Interviewer: The target is a ChrR-like cupin domain-containing protein: MPGQIFINTIEQPWVDLTQFPGTQFLPLAEPVPQGSIHRLKMSAGTTIPVHIHLCDEYVYILAGVVETGGITSSVGTFWFTPANTRQGPHKAITDVELLTIRLGAMGTFEFDSDL

The starting nanobody is: QVQLQESGGGLVQAGGSLRLSCAASERNDSIKIVGWFRQGPGKEREFAAAIFWYEDGTYYADSVKGRFTISRDNDKNTVYLQMNSLKPDDTAVYYCAAKEGTFGFRIDDPDEVDYWGQGTQVTVSS

Structure prediction before any mutation:
């Protein structure tokens, strides 16, 4: 019975990410154990700290302007982060929406407490 | 097979607090969401709160938002529901629930739950 799976996400609820105030995600798929394909919203001013995933990650900007690692990017930008690569911080300049494909566990985050 | 064991229910006065626990018999990498549903007298089972295990994401029913807090302890394979400012309308059997995967589901739909606990009674007196 497996076949194509269609998801209309318009009515699905957004989920708050407790570790990153100001962010929400909408899960779409889990392509590998502990991995995720999801849409991510960041309210303007939100920051996701520097982090390392133990896996490849692919991101496409669906809306807004985000600064990542000091580089400002806007809608239509795609980036690829190879496994074990330090990335971020990601700072939402406007309200931002991303499509994220992470092929494994989230890894480690460097939370900045007044550096 | 994952088994869910609830604890912490009981009788409490309105305005009081209770903390429910749900211990999983083992960590199963396929389980992505753990949460709580409740069934009040004469009512259908309804969603209360859920946490995404790996992302630590949370979602609450409107009726409990701001009063209930869901959290997890990885070392104990346990999910907690802290219930504050309890009202008589919160009286229900509270069921721990777990779900494998997240494809095409409504987080608040009991038909999407893969594993249920046995339930624990919470009674809020006026």
């Amino acid at each position: 019975m497996p076949g194509q799976i269609f998801i209309n996400t318009i009515e699905q609820p957004w989920v708050d990410l407790t570790q990153f105030p100001g962010t929400q995600f909408l899960p779409l798929a889990e392509p590998v154990p502990q991995g995720s394909i999801h849409r991510l919203k960041m309210s303007a001013g939100t920051t996701i700290p520097v982090h390392i995933h133990l896996c490849d990650e692919y991101v496409y900007i669906l809306a807004g302007v985000v600064e990542t690692g000091g580089i400002t990017s806007s809608v239509g930008t795609f980036w690829f982060t190879p496994a074990n690569t330090r990335q971020g911080p990601h700072k939402a300049i406007t309200d931002v929406e991303l499509l994220t494909i992470r092929l494994g566990a989230m890894g480690t985050f460097e939370f900045d407490s007044d550096l | 097979q994952v088994q869910l064991q609830e604890s912490g229910g009981g009788l409490v006065q309105a305005g009081g607090s209770l903390r429910l626990s749900c211990a999983a018999s083992e960590r199963n990498d396929s389980i992505k969401i753990v949460g709580w549903f409740r069934q009040g007298p004469g009512k259908e089972r309804e969603f209360a709160a859920a946490i995404f295990w790996y992302e630590d994401g949370t979602y609450y029913a409107d009726s409990v938002k701001g009063r209930f807090t869901i959290s997890r302890d990885n070392d104990k394979n346990t999910v907690y529901l802290q219930m504050n400012s309890l009202k008589p309308d919160d009286t229900a059997v509270y069921y721990c629930a777990a779900k494998e995967g997240t494809f095409g589901f409504r987080i608040d739909d009991p038909d999407e739950v893969d594993y249920w606990g046995q339930g624990t009674q919470v009674t809020v007196s006026s």

Designer: Every structure and binding outcome here is predicted, not measured.

Interviewer: Assume K32V/T102L is introduced, numbering sequentially along the chain. Is binding predicted to drop?

Designer: Yes, it's predicted to drop. The binder's Lys32 in CDR1 and Thr102 in CDR3 both rest against target Glu30. Val32 hardly reaches it, and Leu102 lies against target Pro27 and Ala29 instead. Depriving that acidic residue of polar neighbours may be the cost.

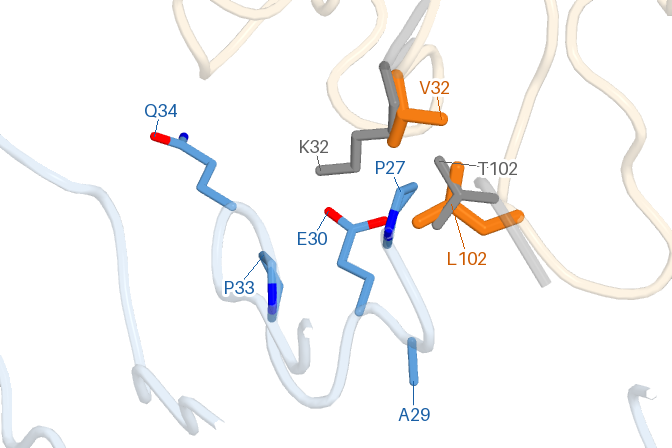
K32V/T102L near target Pro27, Ala29 and Glu30, with old side chains gray, new ones orange and target residues blue. These views use one predicted model apiece and draw its polar contacts as dashes; the description keeps to bonds found in a majority of the models.

Interviewer: How does D109N affect the thermodynamic favourability of binding?

Designer: It's predicted to go up, making this candidate the incumbent. Neither residue at this CDR3 position keeps contact with the target. Binder Asp56 now meets target Gln19, but it also does in the previous candidate, so the contacts don't explain the gain.

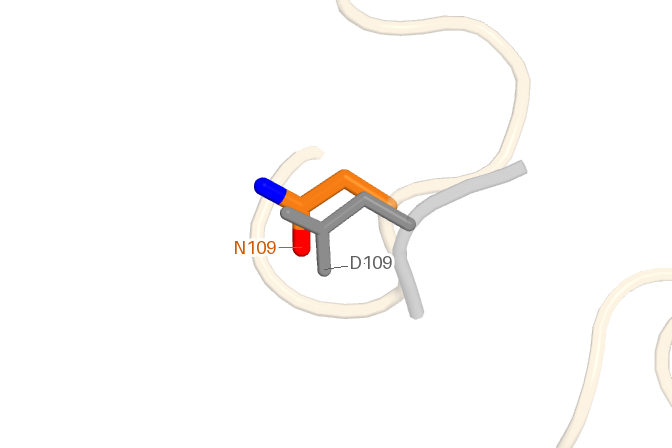
D109N, with no target residue close enough to show.

Interviewer: Could F105Y cost the binder some grip?

Designer: No, the modelled grip stays about level, and the incumbent stands. Tyr105 keeps the backbone hydrogen bond to target Gln12 and adds packing against Gln12 and Pro27, while binder Asp56 leaves target Gln19.

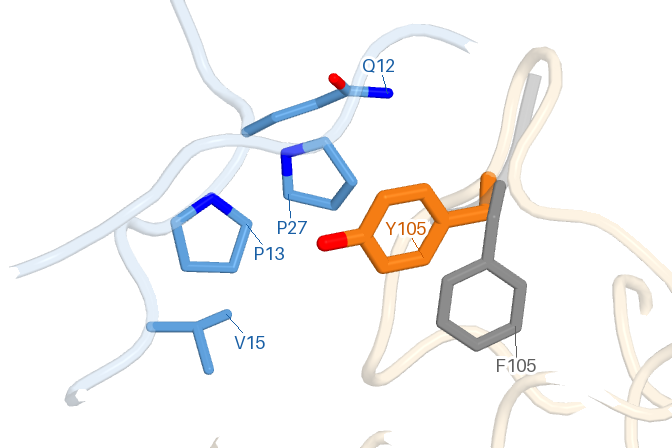
F105Y beside target Gln12 and Pro27.

Interviewer: Predict the effect of T102R/F103Y/F105Y on complex formation.

Designer: It's predicted to be favoured, and all three mutations carry forward. Where threonine only leans on target Glu30, the binder's Arg102 adds hydrogen bonds to its backbone. Tyr103 keeps target Ile5 and Ala29 and also reaches Ile7. Tyr105 trades the bond to target Gln12 for Pro27, Leu28 and Ala29, a nonpolar stretch suited to a ring. No single mutation can take the credit.

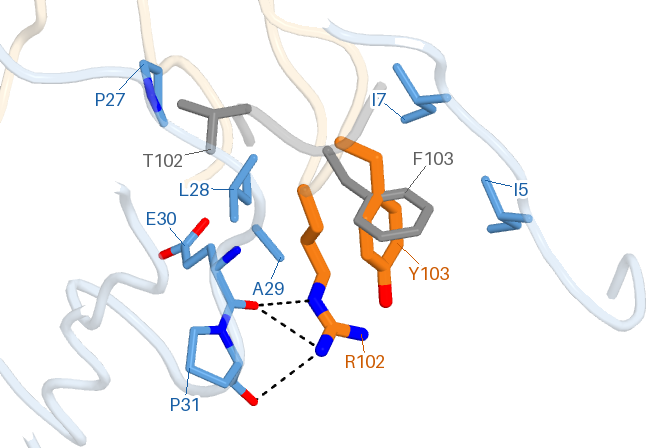
T102R/F103Y near target Ile5, Ile7, Ala29 and Glu30.

Interviewer: Any binding benefit from G57L/Y59L/Y103M?

Designer: None, it's a large predicted liability. In CDR2, Leu57 presses on target Val15, Leu17 and Phe25, which glycine only grazes, and binder Phe52 and Glu55 lose Phe25. Leu59 still meets target Pro13, while Met103 gives up target Ile5. Crowding at 57 is plausible, but so is the loss of the ring at 103.

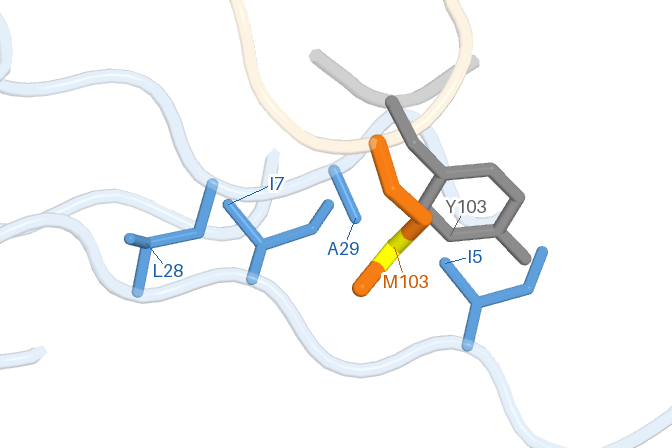
Y103M near target Ile5, Ile7 and Ala29.

Interviewer: Suppose F52Y goes in. Is binding predicted to fall?

Designer: Yes, it's predicted to fall. Both rings cover target Val15, Phe25 and Pro27, but binder Thr58, Tyr59 and Arg102 lose their packing against target Thr18, Pro13 and Glu30, respectively. Accommodating the hydroxyl may disturb the wider fit.

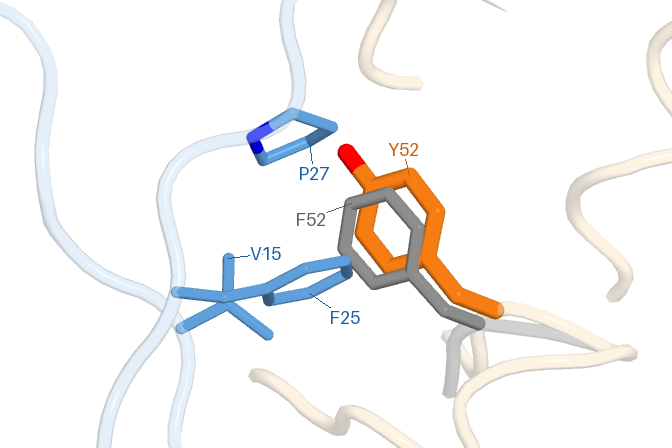
F52Y beside target Val15, Phe25 and Pro27.

Interviewer: What does G57P/Y103Q do to the favourability of binding?

Designer: It goes down sharply in the prediction. The binder can't be placed reliably, so there are no new contacts to interpret. Proline restricts the backbone where glycine leaves it free, and polar glutamine seems a poor partner for target Ile5 and Ile7. Either could contribute.

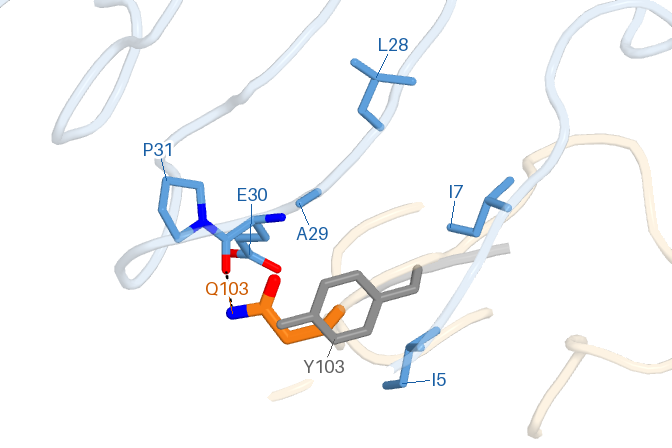
Y103Q with target Ile5, Ile7 and Ala29.

Interviewer: Could F52Y/E55L loosen the binder's hold?

Designer: No, the predicted hold tightens, and this becomes the incumbent. Glu55's salt bridge to the target's Arg102 disappears, but Leu55 settles among target Leu17, Phe20 and Met106. Tyr52 keeps phenylalanine's partners. Binder Trp53 gains target Pro27, and binder Tyr54 moves from target Gln34 to Leu17 and Phe25. Since F52Y alone does worse, the gain points to E55L, probably because leucine suits this hydrophobic patch.

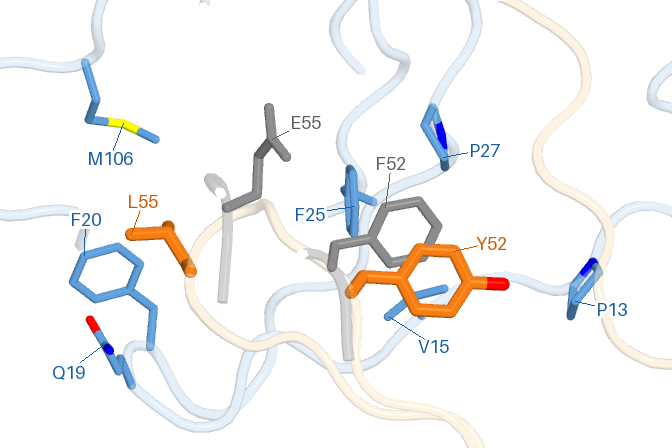
F52Y/E55L near target Val15, Phe20, Phe25, Pro27 and Met106.

Interviewer: What do you predict for complex formation with R102V in the binder?

Designer: It's predicted to be strongly disfavoured. Arginine lies against target Glu30, and their backbones share a hydrogen bond, whereas valine merely brushes it. Binder Tyr103 also loses target Ile7. A short, branched side chain may fail to hold this part of CDR3 in place.

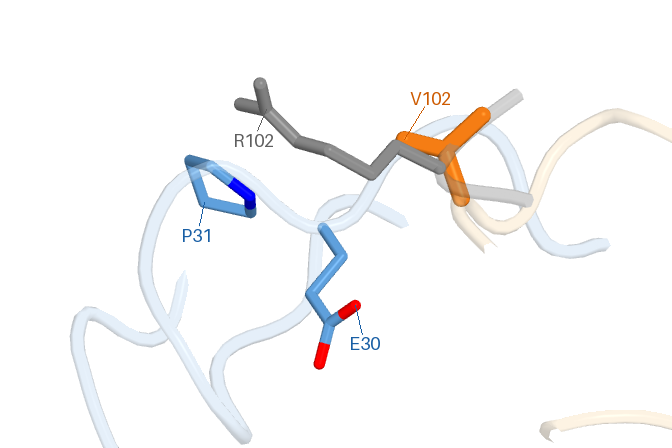
R102V beside target Glu30 and Pro31.

Interviewer: Does Y54I/G57L/Y105H bring any binding benefit?

Designer: No, it carries a heavy predicted penalty. Tyr54 spans target Leu17, Phe25, His38 and Met106, and isoleucine loses them all. Leu57 again pushes against target Val15, Leu17 and Phe25, while binder Leu55 loses target Leu17 and Phe20. His105 misses target Leu28. Both loops give up hydrophobic packing, so the blame can't be assigned to one mutation.

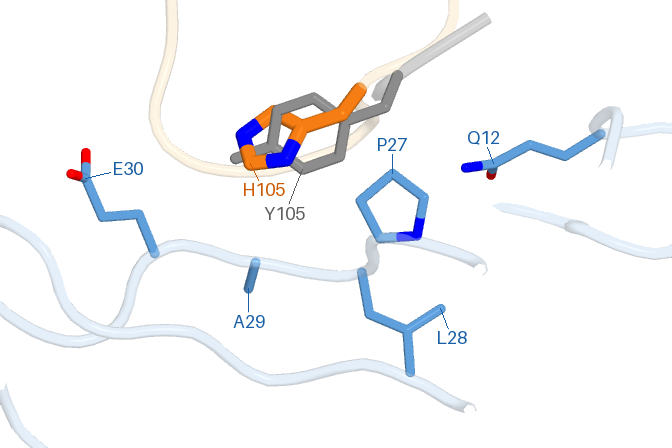
Y105H near target Pro27, Leu28 and Ala29.

Interviewer: Assume K32N/Y103F is made. Is binding expected to drop?

Designer: Yes, it's expected to drop steeply. Lys32 forms a salt bridge with target Glu30 in the incumbent, which the shorter, neutral asparagine can't replace. The binder shifts, and its Tyr54 leaves target Leu17 and Phe25. Phe103 retains target Ile5 and Ile7, so I suspect the lost charge, though this candidate doesn't isolate it.

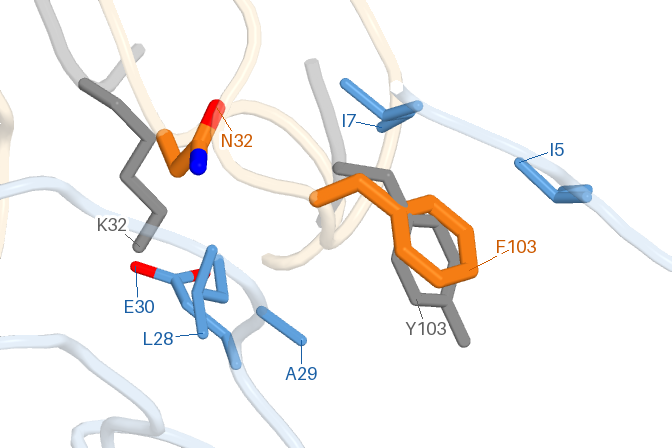
K32N/Y103F near target Ile5, Ile7 and Glu30.

Interviewer: How does the favourability of binding respond to L55V/Y105H?

Designer: It's computed to go down a long way. The smaller Val55 keeps target Leu17 and Met106 but exchanges Phe20 for Phe25. His105 keeps target Pro27 and Ala29 without Leu28. Binder Trp53 and Tyr54 lose packing too, suggesting that the smaller side chains support the interface less well.

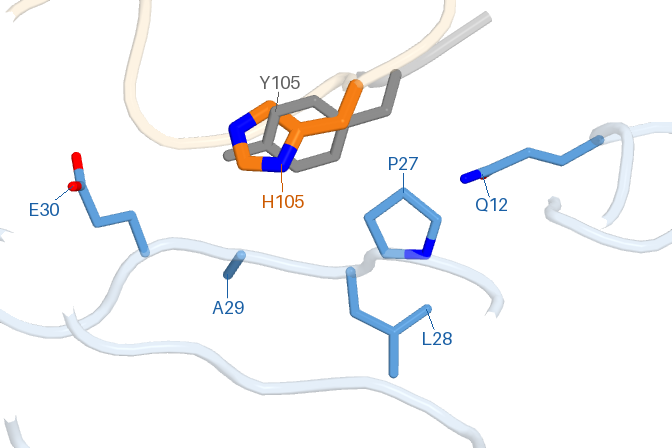
Y105H with target Gln12, Pro27, Leu28 and Ala29.

Interviewer: Might L55I/Y103F/G104Y cost some grip?

Designer: Yes, the modelled grip loosens greatly. Ile55 touches target Phe25 in place of leucine's partners, while Phe103 stays on target Ile5 and Ile7. Gly104 has only glancing contact, but Tyr104 lies along target Pro27 through Glu30 and bonds to Leu28's backbone. The binder shifts, however, and its Trp53 and Tyr54 lose packing. The new CDR3 contacts may come at CDR2's expense.

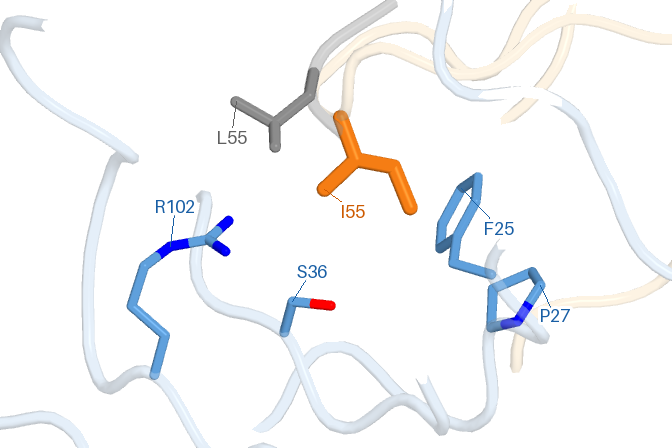
L55I near target Phe25 and Pro27, with the old binder overlaid on the new pose.

Interviewer: Say K32F is introduced. Is binding predicted to weaken?

Designer: Yes, it's predicted to weaken greatly. The salt bridge to target Glu30 goes, and phenylalanine only skims Glu30 and Pro27. The binder shifts, pulling Trp53 off target Pro27 and Tyr54 off target Leu17 and Phe25. This lone mutation suggests that lysine helps anchor the whole arrangement.

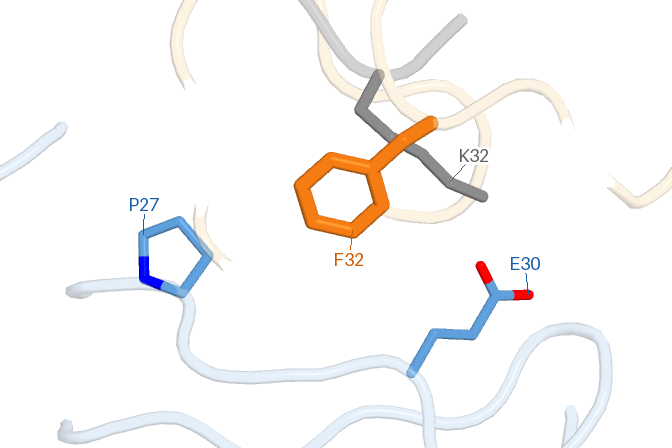
K32F beside target Pro27 and Glu30.

Interviewer: Predict how complex formation fares with Y103K.

Designer: It's predicted to be disfavoured. Tyrosine covers target Ile5 and Ile7, whereas lysine finds no lasting partner, and binder Arg102 loses its backbone bond to target Glu30. A flexible, charged side chain probably suits those isoleucines poorly.

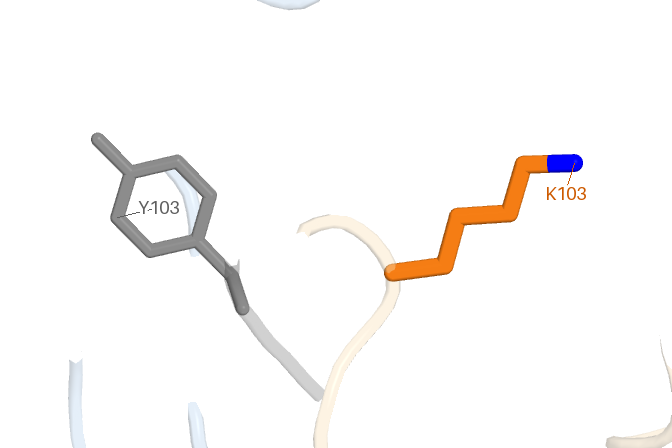
Y103K, with the old binder overlaid on the new pose and no target residue close enough to show.

Interviewer: Any benefit to binding from G57N/Y59L?

Designer: None, it's a major predicted liability. Leu59 meets target Pro13 as tyrosine does. Asn57 presses against target Asp16, Leu17 and Phe25, where glycine makes little contact, and binder Thr58 loses its backbone hydrogen bond to Asp16. A side chain at 57 may prise the backbones apart, though Y59L could contribute.

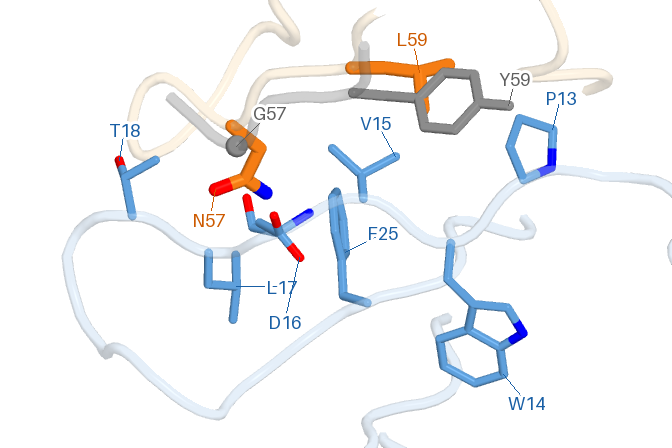
G57N/Y59L near target Pro13, Asp16, Leu17 and Phe25.

Interviewer: Which candidate is best overall?

Designer: The incumbent with F52Y/E55L/T102R/F103Y/F105Y/D109N is predicted to bind far better than the start, with a confidently modelled interface.

Its sequence is: QVQLQESGGGLVQAGGSLRLSCAASERNDSIKIVGWFRQGPGKEREFAAAIYWYLDGTYYADSVKGRFTISRDNDKNTVYLQMNSLKPDDTAVYYCAAKEGRYGYRIDNPDEVDYWGQGTQVTVSS

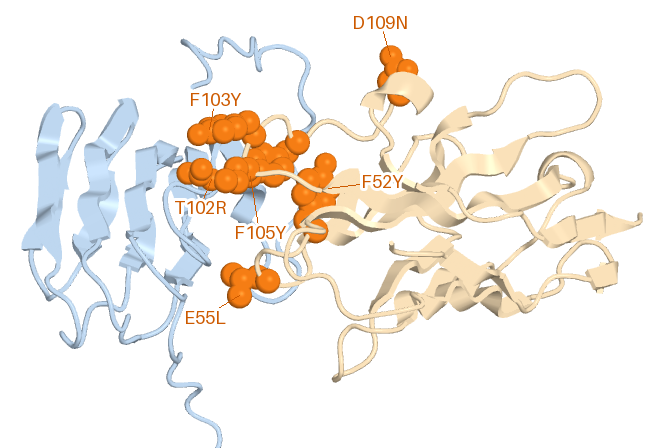
The whole final complex, with the target pale blue, the binder pale orange and side chains that differ from the start as orange spheres.

Interviewer: What does this target want from a binder?

Designer: The predictions favour broad hydrophobic packing held by polar anchors. In CDR2, that means leucine at 55 against target Leu17, Phe20 and Met106, and aromatic rings at 52 to 54 around target Phe25 and Pro27. Tyr52's hydroxyl has no demonstrated advantage. In CDR3, they favour tyrosine at 103 over target Ile5 and Ile7, together with tyrosine at 105 along target Pro27 to Ala29. Asn109 is preferred to aspartate for reasons the contacts don't reveal.

The favoured anchors are binder Lys32 and Arg102 at target Glu30, and the backbone of binder Thr58 at target Asp16. The predictions argue against uncharged replacements at 32 or 102, lysine at 103, and trading away CDR2 packing for contacts elsewhere. They also favour keeping the binder's Gly57 and avoiding valine or isoleucine at 55 and histidine at 105, although that evidence comes only from combined mutations.